# A minibinder against dihydrofolate synthase / folylpolyglutamate synthase

The binder covers an exposed β-strand edge and the helices and loops around it, a surface rich in leucine with a charged loop to one side. The target is dihydrofolate synthase / folylpolyglutamate synthase from Streptococcus sp. DD11.

Target sequence: MRSLLASLSEHYPAQKKQLLFACIQTKSLEEMVGLLQTVPAAELTLTAFADKRSFSREAMEELAEKEGLSYRDWPDYLEHYLAAEHEADELLLLTGSLYFLAQVRPYIIKN

Starting minibinder, 93 residues: SRRRLISFSDYLFILIVRPRRRRKRDSDADWEIQAGVLAPDFSDADYERYDRRMELYLEFIASLEASGDPDDDRVIDRVDRLADRFFEELLRR

Folding the sequences together gives this model.
Amino acid sequence: MRSLLASLSEHYPAQKKQLLFACIQTKSLEEMVGLLQTVPAAELTLTAFADKRSFSREAMEELAEKEGLSYRDWPDYLEHYLAAEHEADELLLLTGSLYFLAQVRPYIIKN
Amino acid sequence: SRRRLISFSDYLFILIVRPRRRRKRDSDADWEIQAGVLAPDFSDADYERYDRRMELYLEFIASLEASGDPDDDRVIDRVDRLADRFFEELLRR
């Protein structure tokens, strides 16, 4: 976590960043969300994905409300994002558990 | 338990997605994707050793999940076993 976050801060300190996060159940959830909120020029959104080991939609919605963050279902989020216009240096950061990224990556490469 | 604390469930993975500035081929996607992993106990050498493999692992795991019901215990067990072998290999080097 720390070296990747440091690299983002060093190389892309001013670029607008959209973060989308989901993971399987872990004791580190609040710590991970806290660290992601330190990414400069970023807007963090929480999501959930289809896996019985993951945090439920309800759990992630509850955490988002507690932290003052948005929740969006990831297919709707990506459909909107990929169809919209963005600045050339804007970054979309998809992060979380391996299983989440494995579901999301094929969706993106089809576009 | 303790094995789960050092398994993939405690690691963050990331995809960095940005607009492709110029298509070189008609089949090129509109988006450039870079994959990575952040592990609490990875050294810089561990990152370098496995960085270029990450996209292949994500693609392979996605293939396994797409071939079955994501709530099917057999699919889950097979994906877990693959992910555990990936992290065991990383931790043993």
């Amino acid at each position: 976590m720390r070296s990747l976050l440091a690299s983002l801060s060093e190389h892309y300190p001013a670029q607008k960043k959209q973060l989308l996060f989901a993971c399987i159940q872990t004791k580190s959830l609040e710590e991970m969300v806290g660290l992601l909120q330190t990414v400069p020029a970023a807007e963090l959104t929480l999501t959930a994905f289809a896996d019985k080991r993951s945090f439920s939609r309800e759990a992630m919605e509850e955490l988002a409300e507690k932290e003052g963050l948005s929740y969006r279902d990831w297919p709707d989020y990506l459909e909107h994002y990929l169809a919209a216009e963005h600045e050339a240096d804007e970054l979309l950061l998809l992060t979380g558990s391996l299983y989440f990224l494995a579901q999301v990556r094929p969706y993106i490469i089809k576009n | 338990s303790r094995r789960r604390l050092i398994s993939f469930s405690d690691y963050l993975f990331i995809l960095i997605v940005r607009p492709r500035r110029r298509r070189k081929r008609d089949s090129d996607a509109d988006w450039e994707i870079q994959a990575g992993v952040l592990a609490p106990d990875f050294s810089d050498a561990d990152y370098e050793r496995y960085d270029r493999r990450m996209e292949l692992y994500l693609e392979f795991i996605a293939s396994l999940e797409a071939s079955g019901d994501p709530d099917d215990d057999r699919v889950i067990d097979r994906v877990d076993r693959l992910a555990d072998r990936f992290f065991e290999e990383l931790l043993r080097r």

Every structure and binding outcome here is computed, and nothing has been measured.

In the starting model, the binder's first strand pairs with the target backbone from L92 to G96, while its second strand covers neighbouring nonpolar residues. The binder's first helix lies against the target helix bearing L98, A102 and R105, and its second helix reaches target K52 and R53. Each round mutates the best design so far, and only a predicted gain is carried forward.

## The first strand

Round 1, F13I, gives a predicted loss. Binder F13 hydrogen-bonds through its backbone to target T95 and G96 and rests against S97, L98 and L101. With isoleucine, the binder cannot be placed reliably. A shorter, β-branched side chain may fill this space less well than a flat ring.

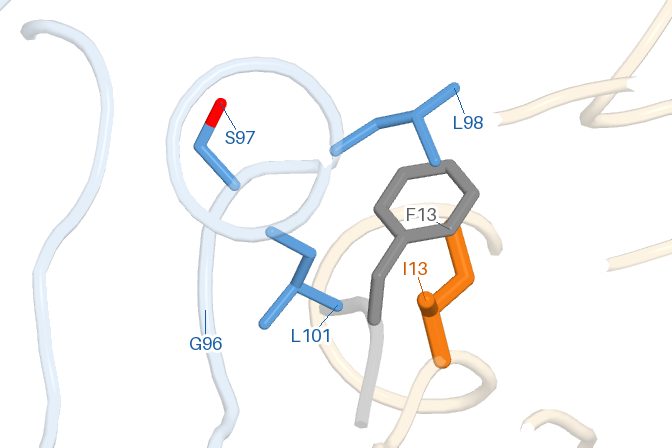
F13I near target G96, S97, L98 and L101, with the old side chain in gray, the new one in orange and target residues in blue. In every panel, a dashed line is a polar contact in that particular model; the text follows the consensus of the predictions, so the two can differ.

In round 2, I14A is predicted to bind worse. Binder I14, next along the strand, touches target L4, L93 and T95, and the alanine variant has no dependable bound model. Trimming the side chain to a methyl group plausibly removes nonpolar contact that the starting design relies on.

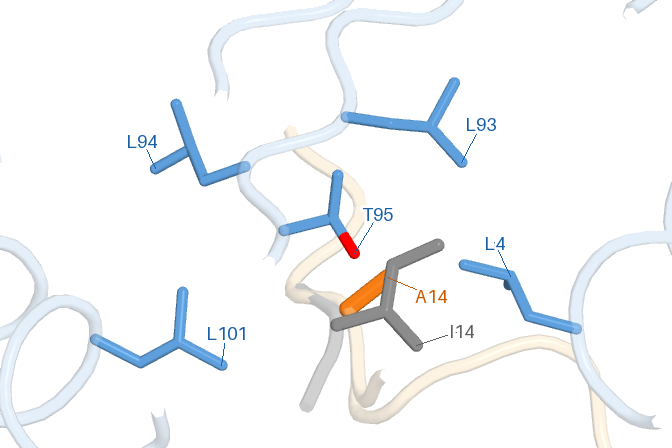
I14A among target L4, L93, L94, T95 and L101.

## The first helix and the second strand

Round 3, E65D, leaves predicted binding about the same. Binder E65, in the first helix, sits near target D51, which is also negative. The shorter aspartate loses that close approach and only grazes target A102. Any repulsion relieved seems to count for little, and E65 stays.

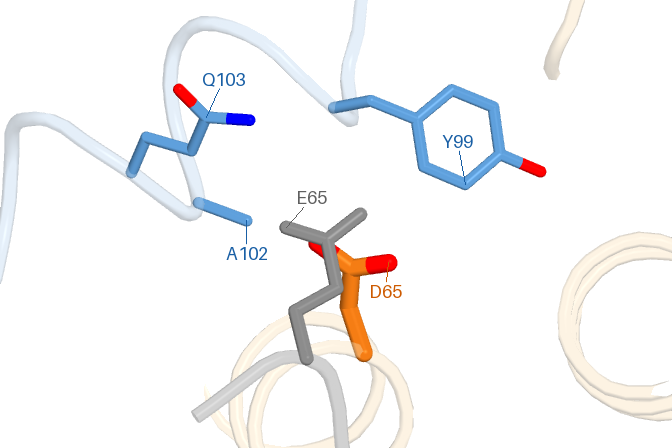
E65D beside target Y99, A102 and Q103.

G36M, in round 4, brings a predicted gain. Binder G36, in the second strand, has no steady contact with the target, and methionine only brushes target S7. Elsewhere, binder R18 gains a hydrogen bond to target Y12, and binder F60 and L64 replace L58 against target L98. The benefit may be indirect, since methionine suits a β-strand better than flexible glycine does. G36M is carried forward.

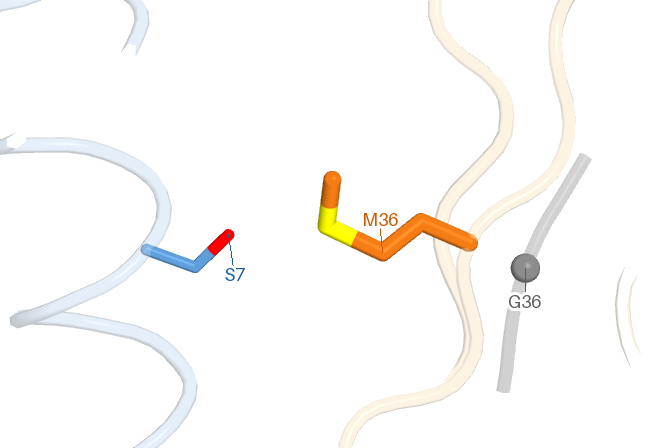
G36M next to target S7.

## Along the paired strand

In round 5, L12D is predicted to bind better. Binder L12, in the first strand, lies against target F21, L36 and G96. With aspartate the binder shifts, and D12 touches target M1 and L4 and hydrogen-bonds to their backbone. A target helix begins here, and the free amide groups of a first helical turn are natural partners for a carboxylate, which may explain the gain.

The shift also brings binder F8 against target M1 and M32, while binder F13 exchanges its backbone bond to target G96 for one to T95. The best design so far is now L12D/G36M.

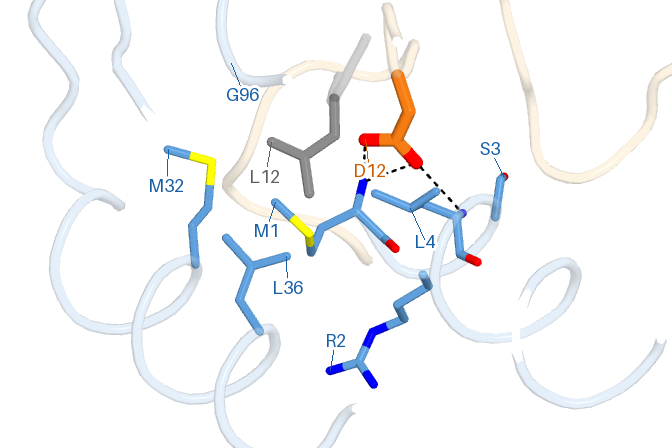
L12D with target M1, R2, S3, L4, M32, L36 and G96.

Round 6, F13Y, produces a large predicted loss. Binder F13 now holds target T95 by a backbone hydrogen bond, and the tyrosine variant yields no trustworthy complex. The added hydroxyl may be hard to accommodate, but the contacts do not show why.

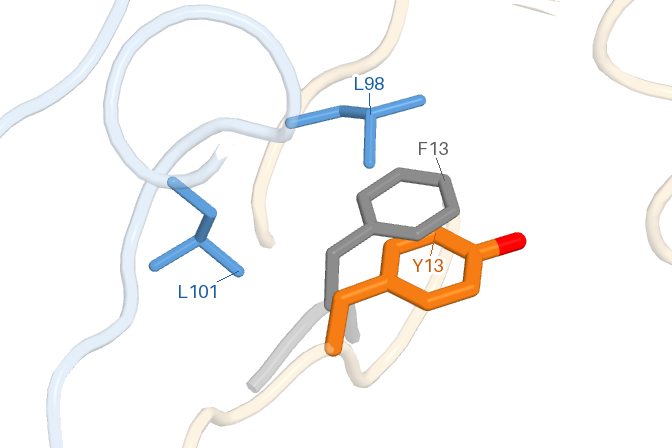
F13Y near target L98 and L101.

With V17W in round 7, the design is predicted to bind far worse. Binder V17, further along the strand, pairs with the backbone of target L92 and nestles against L92 and I108. The mutant's placement is uncertain, and a likely reason is that tryptophan is too bulky to let the strands meet.

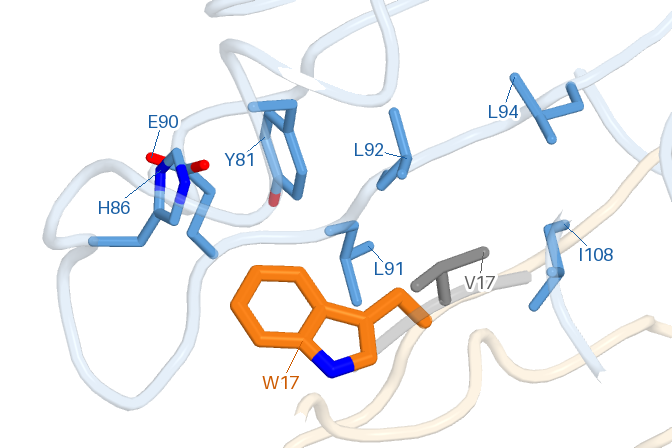
V17W among target Y81, H86, L92, L94 and I108.

## The binder's helices

Round 8, D80E, is a predicted loss. Binder D80, in the second helix, forms a salt bridge with target R53, whereas glutamate loses it and only skims target Y99. The charge is unchanged, so the extra methylene probably puts the carboxylate out of position.

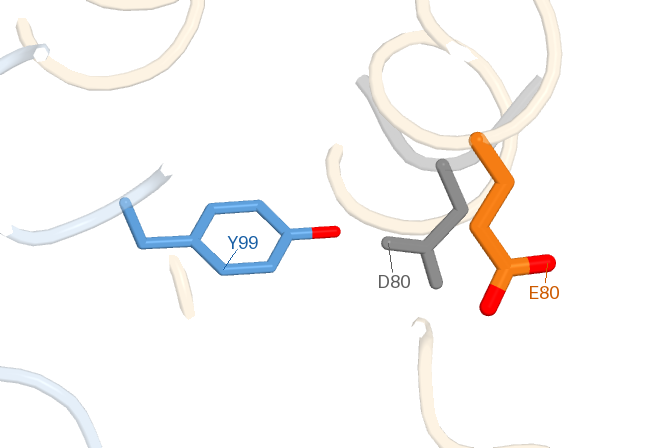
D80E near target Y99, with the old binder laid onto the new pose.

L58F is predicted to bind far worse in round 9. Binder L58, in the first helix, contacts target L98, L101, A102 and R105, and phenylalanine meets the same residues, so the local contacts do not explain the result. Further away, binder F8 moves from target M1 and M32 to L98 and Y99, and binder W31 loses target H86. The larger ring may disturb the wider fit.

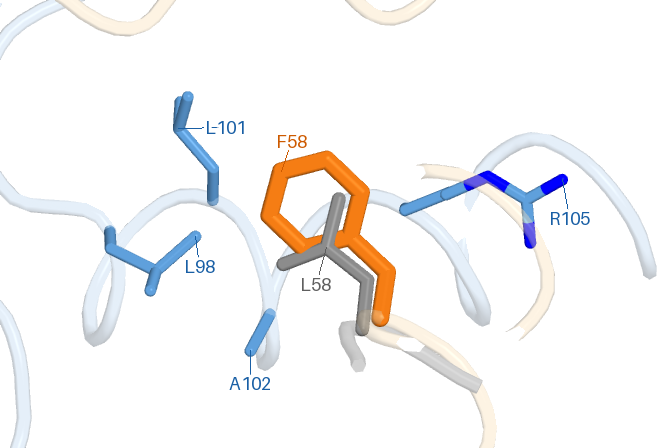
L58F against target L98, L101, A102 and R105.

## Both strands and the loop before them

In round 10, D12H causes a large predicted loss. Binder D12 hydrogen-bonds to the backbone of target M1 and L4, and with histidine no reliable arrangement emerges. Both leucine and histidine fare worse than aspartate at this first-strand position, supporting the idea that the start of the target helix prefers a small, negative acceptor.

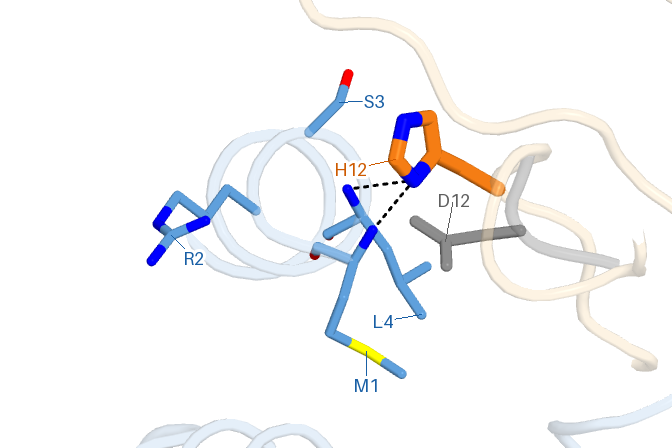
D12H beside target M1, R2, S3 and L4.

Round 11, I33D, is predicted to bind much worse. Binder I33, in the second strand, leans on target I108 and I109, and the mutant has no well-defined position on the target. Burying a carboxylate against these isoleucines would strip away its water without offering a polar partner.

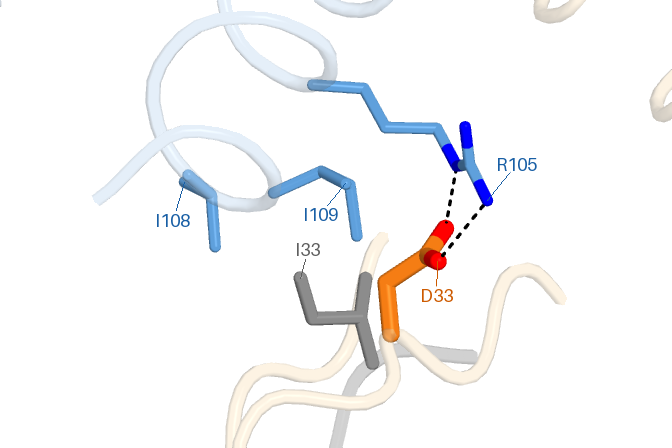
I33D near target R105, I108 and I109.

F13Q gives a predicted loss in round 12. Glutamine keeps this first-strand position's backbone bond to target T95 and adds contact with L98, but the binder shifts. Binder I14 gains target L8, L93 and T95, while binder F8 leaves target M1 and M32 and binder D12 loses its bond to target L4. The new contacts apparently do not make up for those given up.

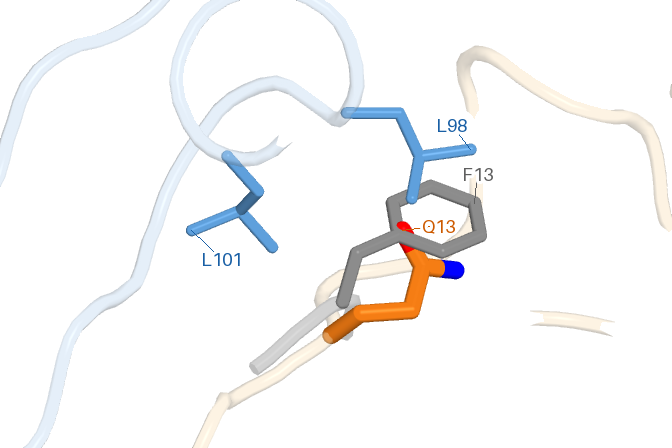
F13Q with target L98 and L101.

In round 13, F8Y makes no appreciable difference to predicted binding. Binder F8, in the loop before the first strand, touches target M1, S28, E31, M32 and L35, whereas tyrosine makes no lasting contact. That extensive-looking patch therefore seems to contribute little. The mutation is not kept.

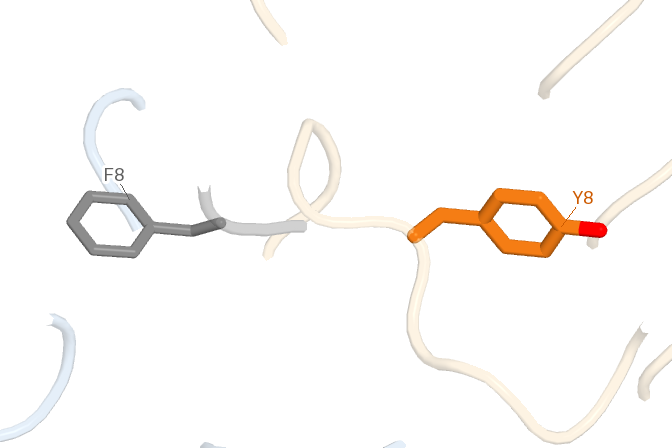
F8Y with the old binder laid onto the new pose and no target residue close enough to be drawn.

Round 14, I33M, leads to a large predicted loss. The second strand's contact with target I108 and I109 gives way to a complex too uncertain to interpret. Methionine is nonpolar, yet like aspartate it fares badly, which suggests that isoleucine's branched shape or strand preference matters as well.

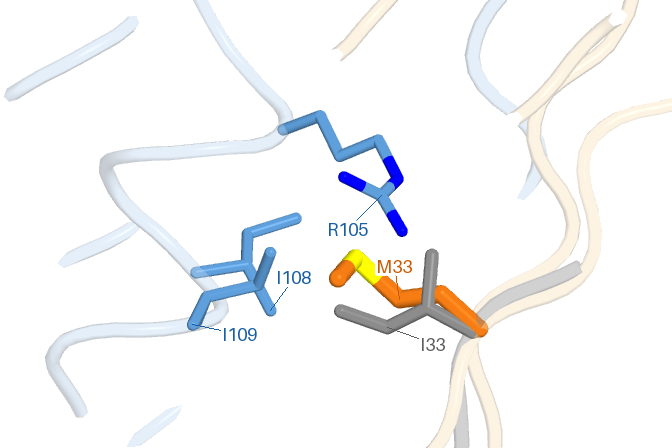
I33M near target R105, I108 and I109.

I14A, now made on L12D/G36M in round 15, is predicted to bind about as well as its parent. In the first strand, isoleucine touches target L4 and alanine touches L93 instead. The same mutation gives a predicted loss in round 2, so the intervening changes may have made the binder less dependent on this side chain. I14 is retained.

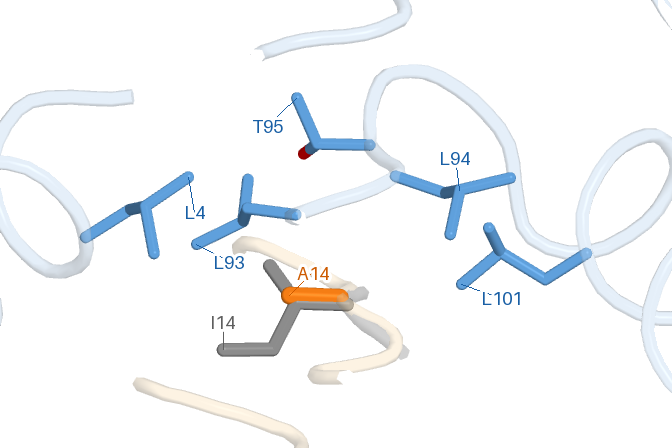
I14A among target L4, L93, L94, T95 and L101.

In round 16, R18L is predicted to bind far worse. Binder R18, in the first strand, hydrogen-bonds to target Y12 and lies along L91. The leucine variant cannot be positioned with confidence. Leucine offers nonpolar surface but lacks arginine's reach and hydrogen-bonding tip, which probably accounts for the loss.

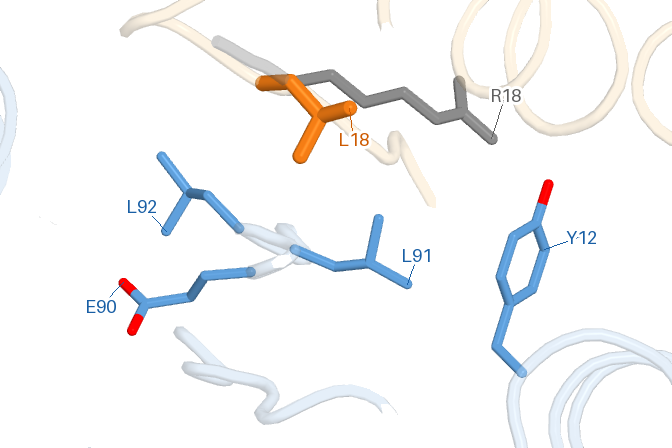
R18L with target Y12, E90, L91 and L92.

## Facing the target helix from L98 to R105

Round 17, F8H/L15M, gives a predicted gain. In the binder loop, H8 leaves the patch around target M1 and M32 to touch L98 and hydrogen-bond to Y99. In the first strand, binder M15 keeps leucine's backbone pairing with target L94 and its contacts with L94, L101 and R105, and also reaches V104. This round alone cannot assign the credit, and both mutations join the best design so far.

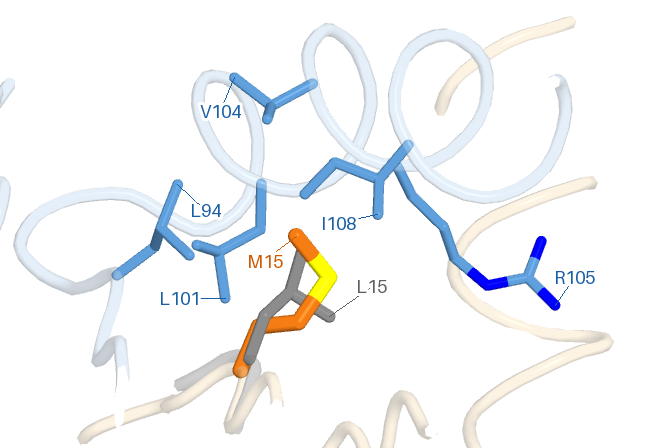
L15M among target L94, L101, V104, R105 and I108.

F13Y, tried on this background in round 18, is a large predicted loss. Tyrosine keeps both phenylalanine's backbone bond to target T95 and its contact with L98. Elsewhere, binder I61 and E65 lose contact with target Y99, while binder H8 gains packing against it. These changes do not clearly explain so large an effect, but the result agrees with round 6.

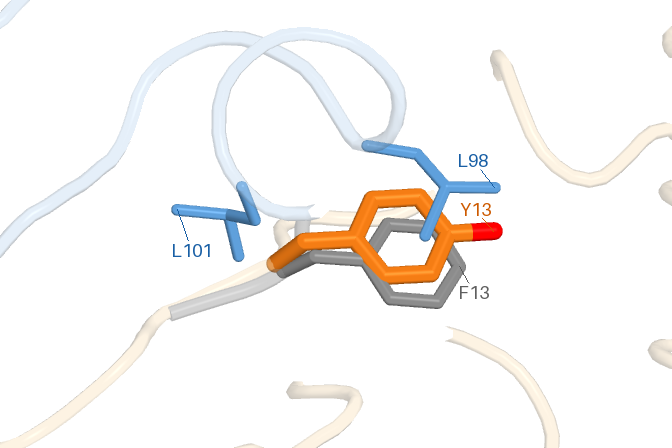
F13Y beside target L98 and L101.

In round 19, M15L is predicted to bind better and is kept. The restored leucine gives up target V104 but preserves the strand pairing and the contacts with L94, L101 and R105, while binder L38 gains target S7. Its less flexible side chain may suit the site better. The reversal also isolates F8H, pointing to that mutation as the source of the gain in round 17.

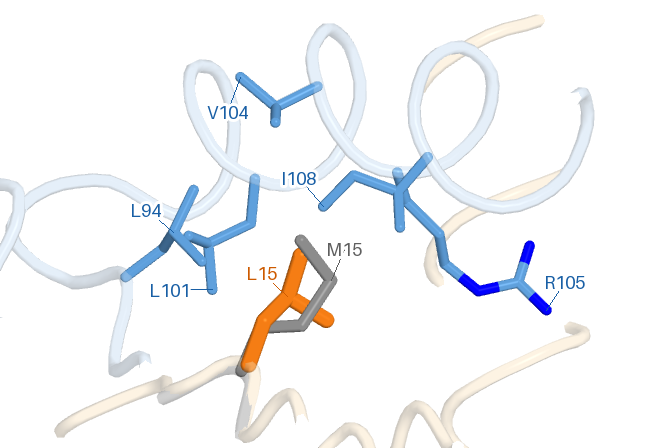
M15L among target L94, L101, V104, R105 and I108.

## The whole interface

The best design overall is F8H/L12D/G36M. It is predicted to bind far better than the start, and its interface is modelled with confidence.

Final sequence: SRRRLISHSDYDFILIVRPRRRRKRDSDADWEIQAMVLAPDFSDADYERYDRRMELYLEFIASLEASGDPDDDRVIDRVDRLADRFFEELLRR

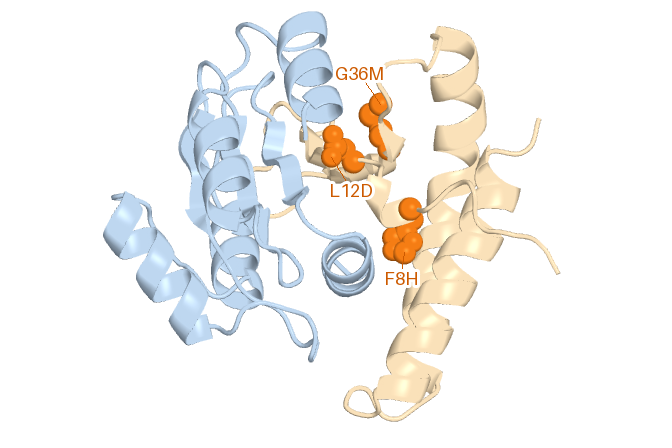
The final complex, with the target in pale blue, the binder in pale orange and the side chains changed by F8H/L12D/G36M as orange spheres.

The predictions favor a binder that pairs a strand with target L92 to T95 and lines it with closely fitting side chains: phenylalanine at binder position 13, leucine at 15 and compact valine at 17. Binder I33 against target I108 and I109, and binder L58 against target A102 and R105, extend this packing. Methionine is favored over glycine at binder position 36, possibly for the strand's own stability.

Around that core, the predictions favor well-placed polar groups. Binder D12 meets the backbone at the start of the target chain, binder R18 reaches target Y12, and binder H8 bonds to target Y99. Aspartate is preferred to glutamate at binder position 80, although in the final model it bonds to target Y99 instead of R53. Binder position 65 tolerates aspartate, and position 14 tolerates alanine in the L12D/G36M background.

The changes to avoid, according to the predictions, are bulky aromatics at binder positions 17 and 58, a charged or flexible replacement for I33, loss of the polar groups of D12 or R18, and any of the tested substitutes for F13, tyrosine above all.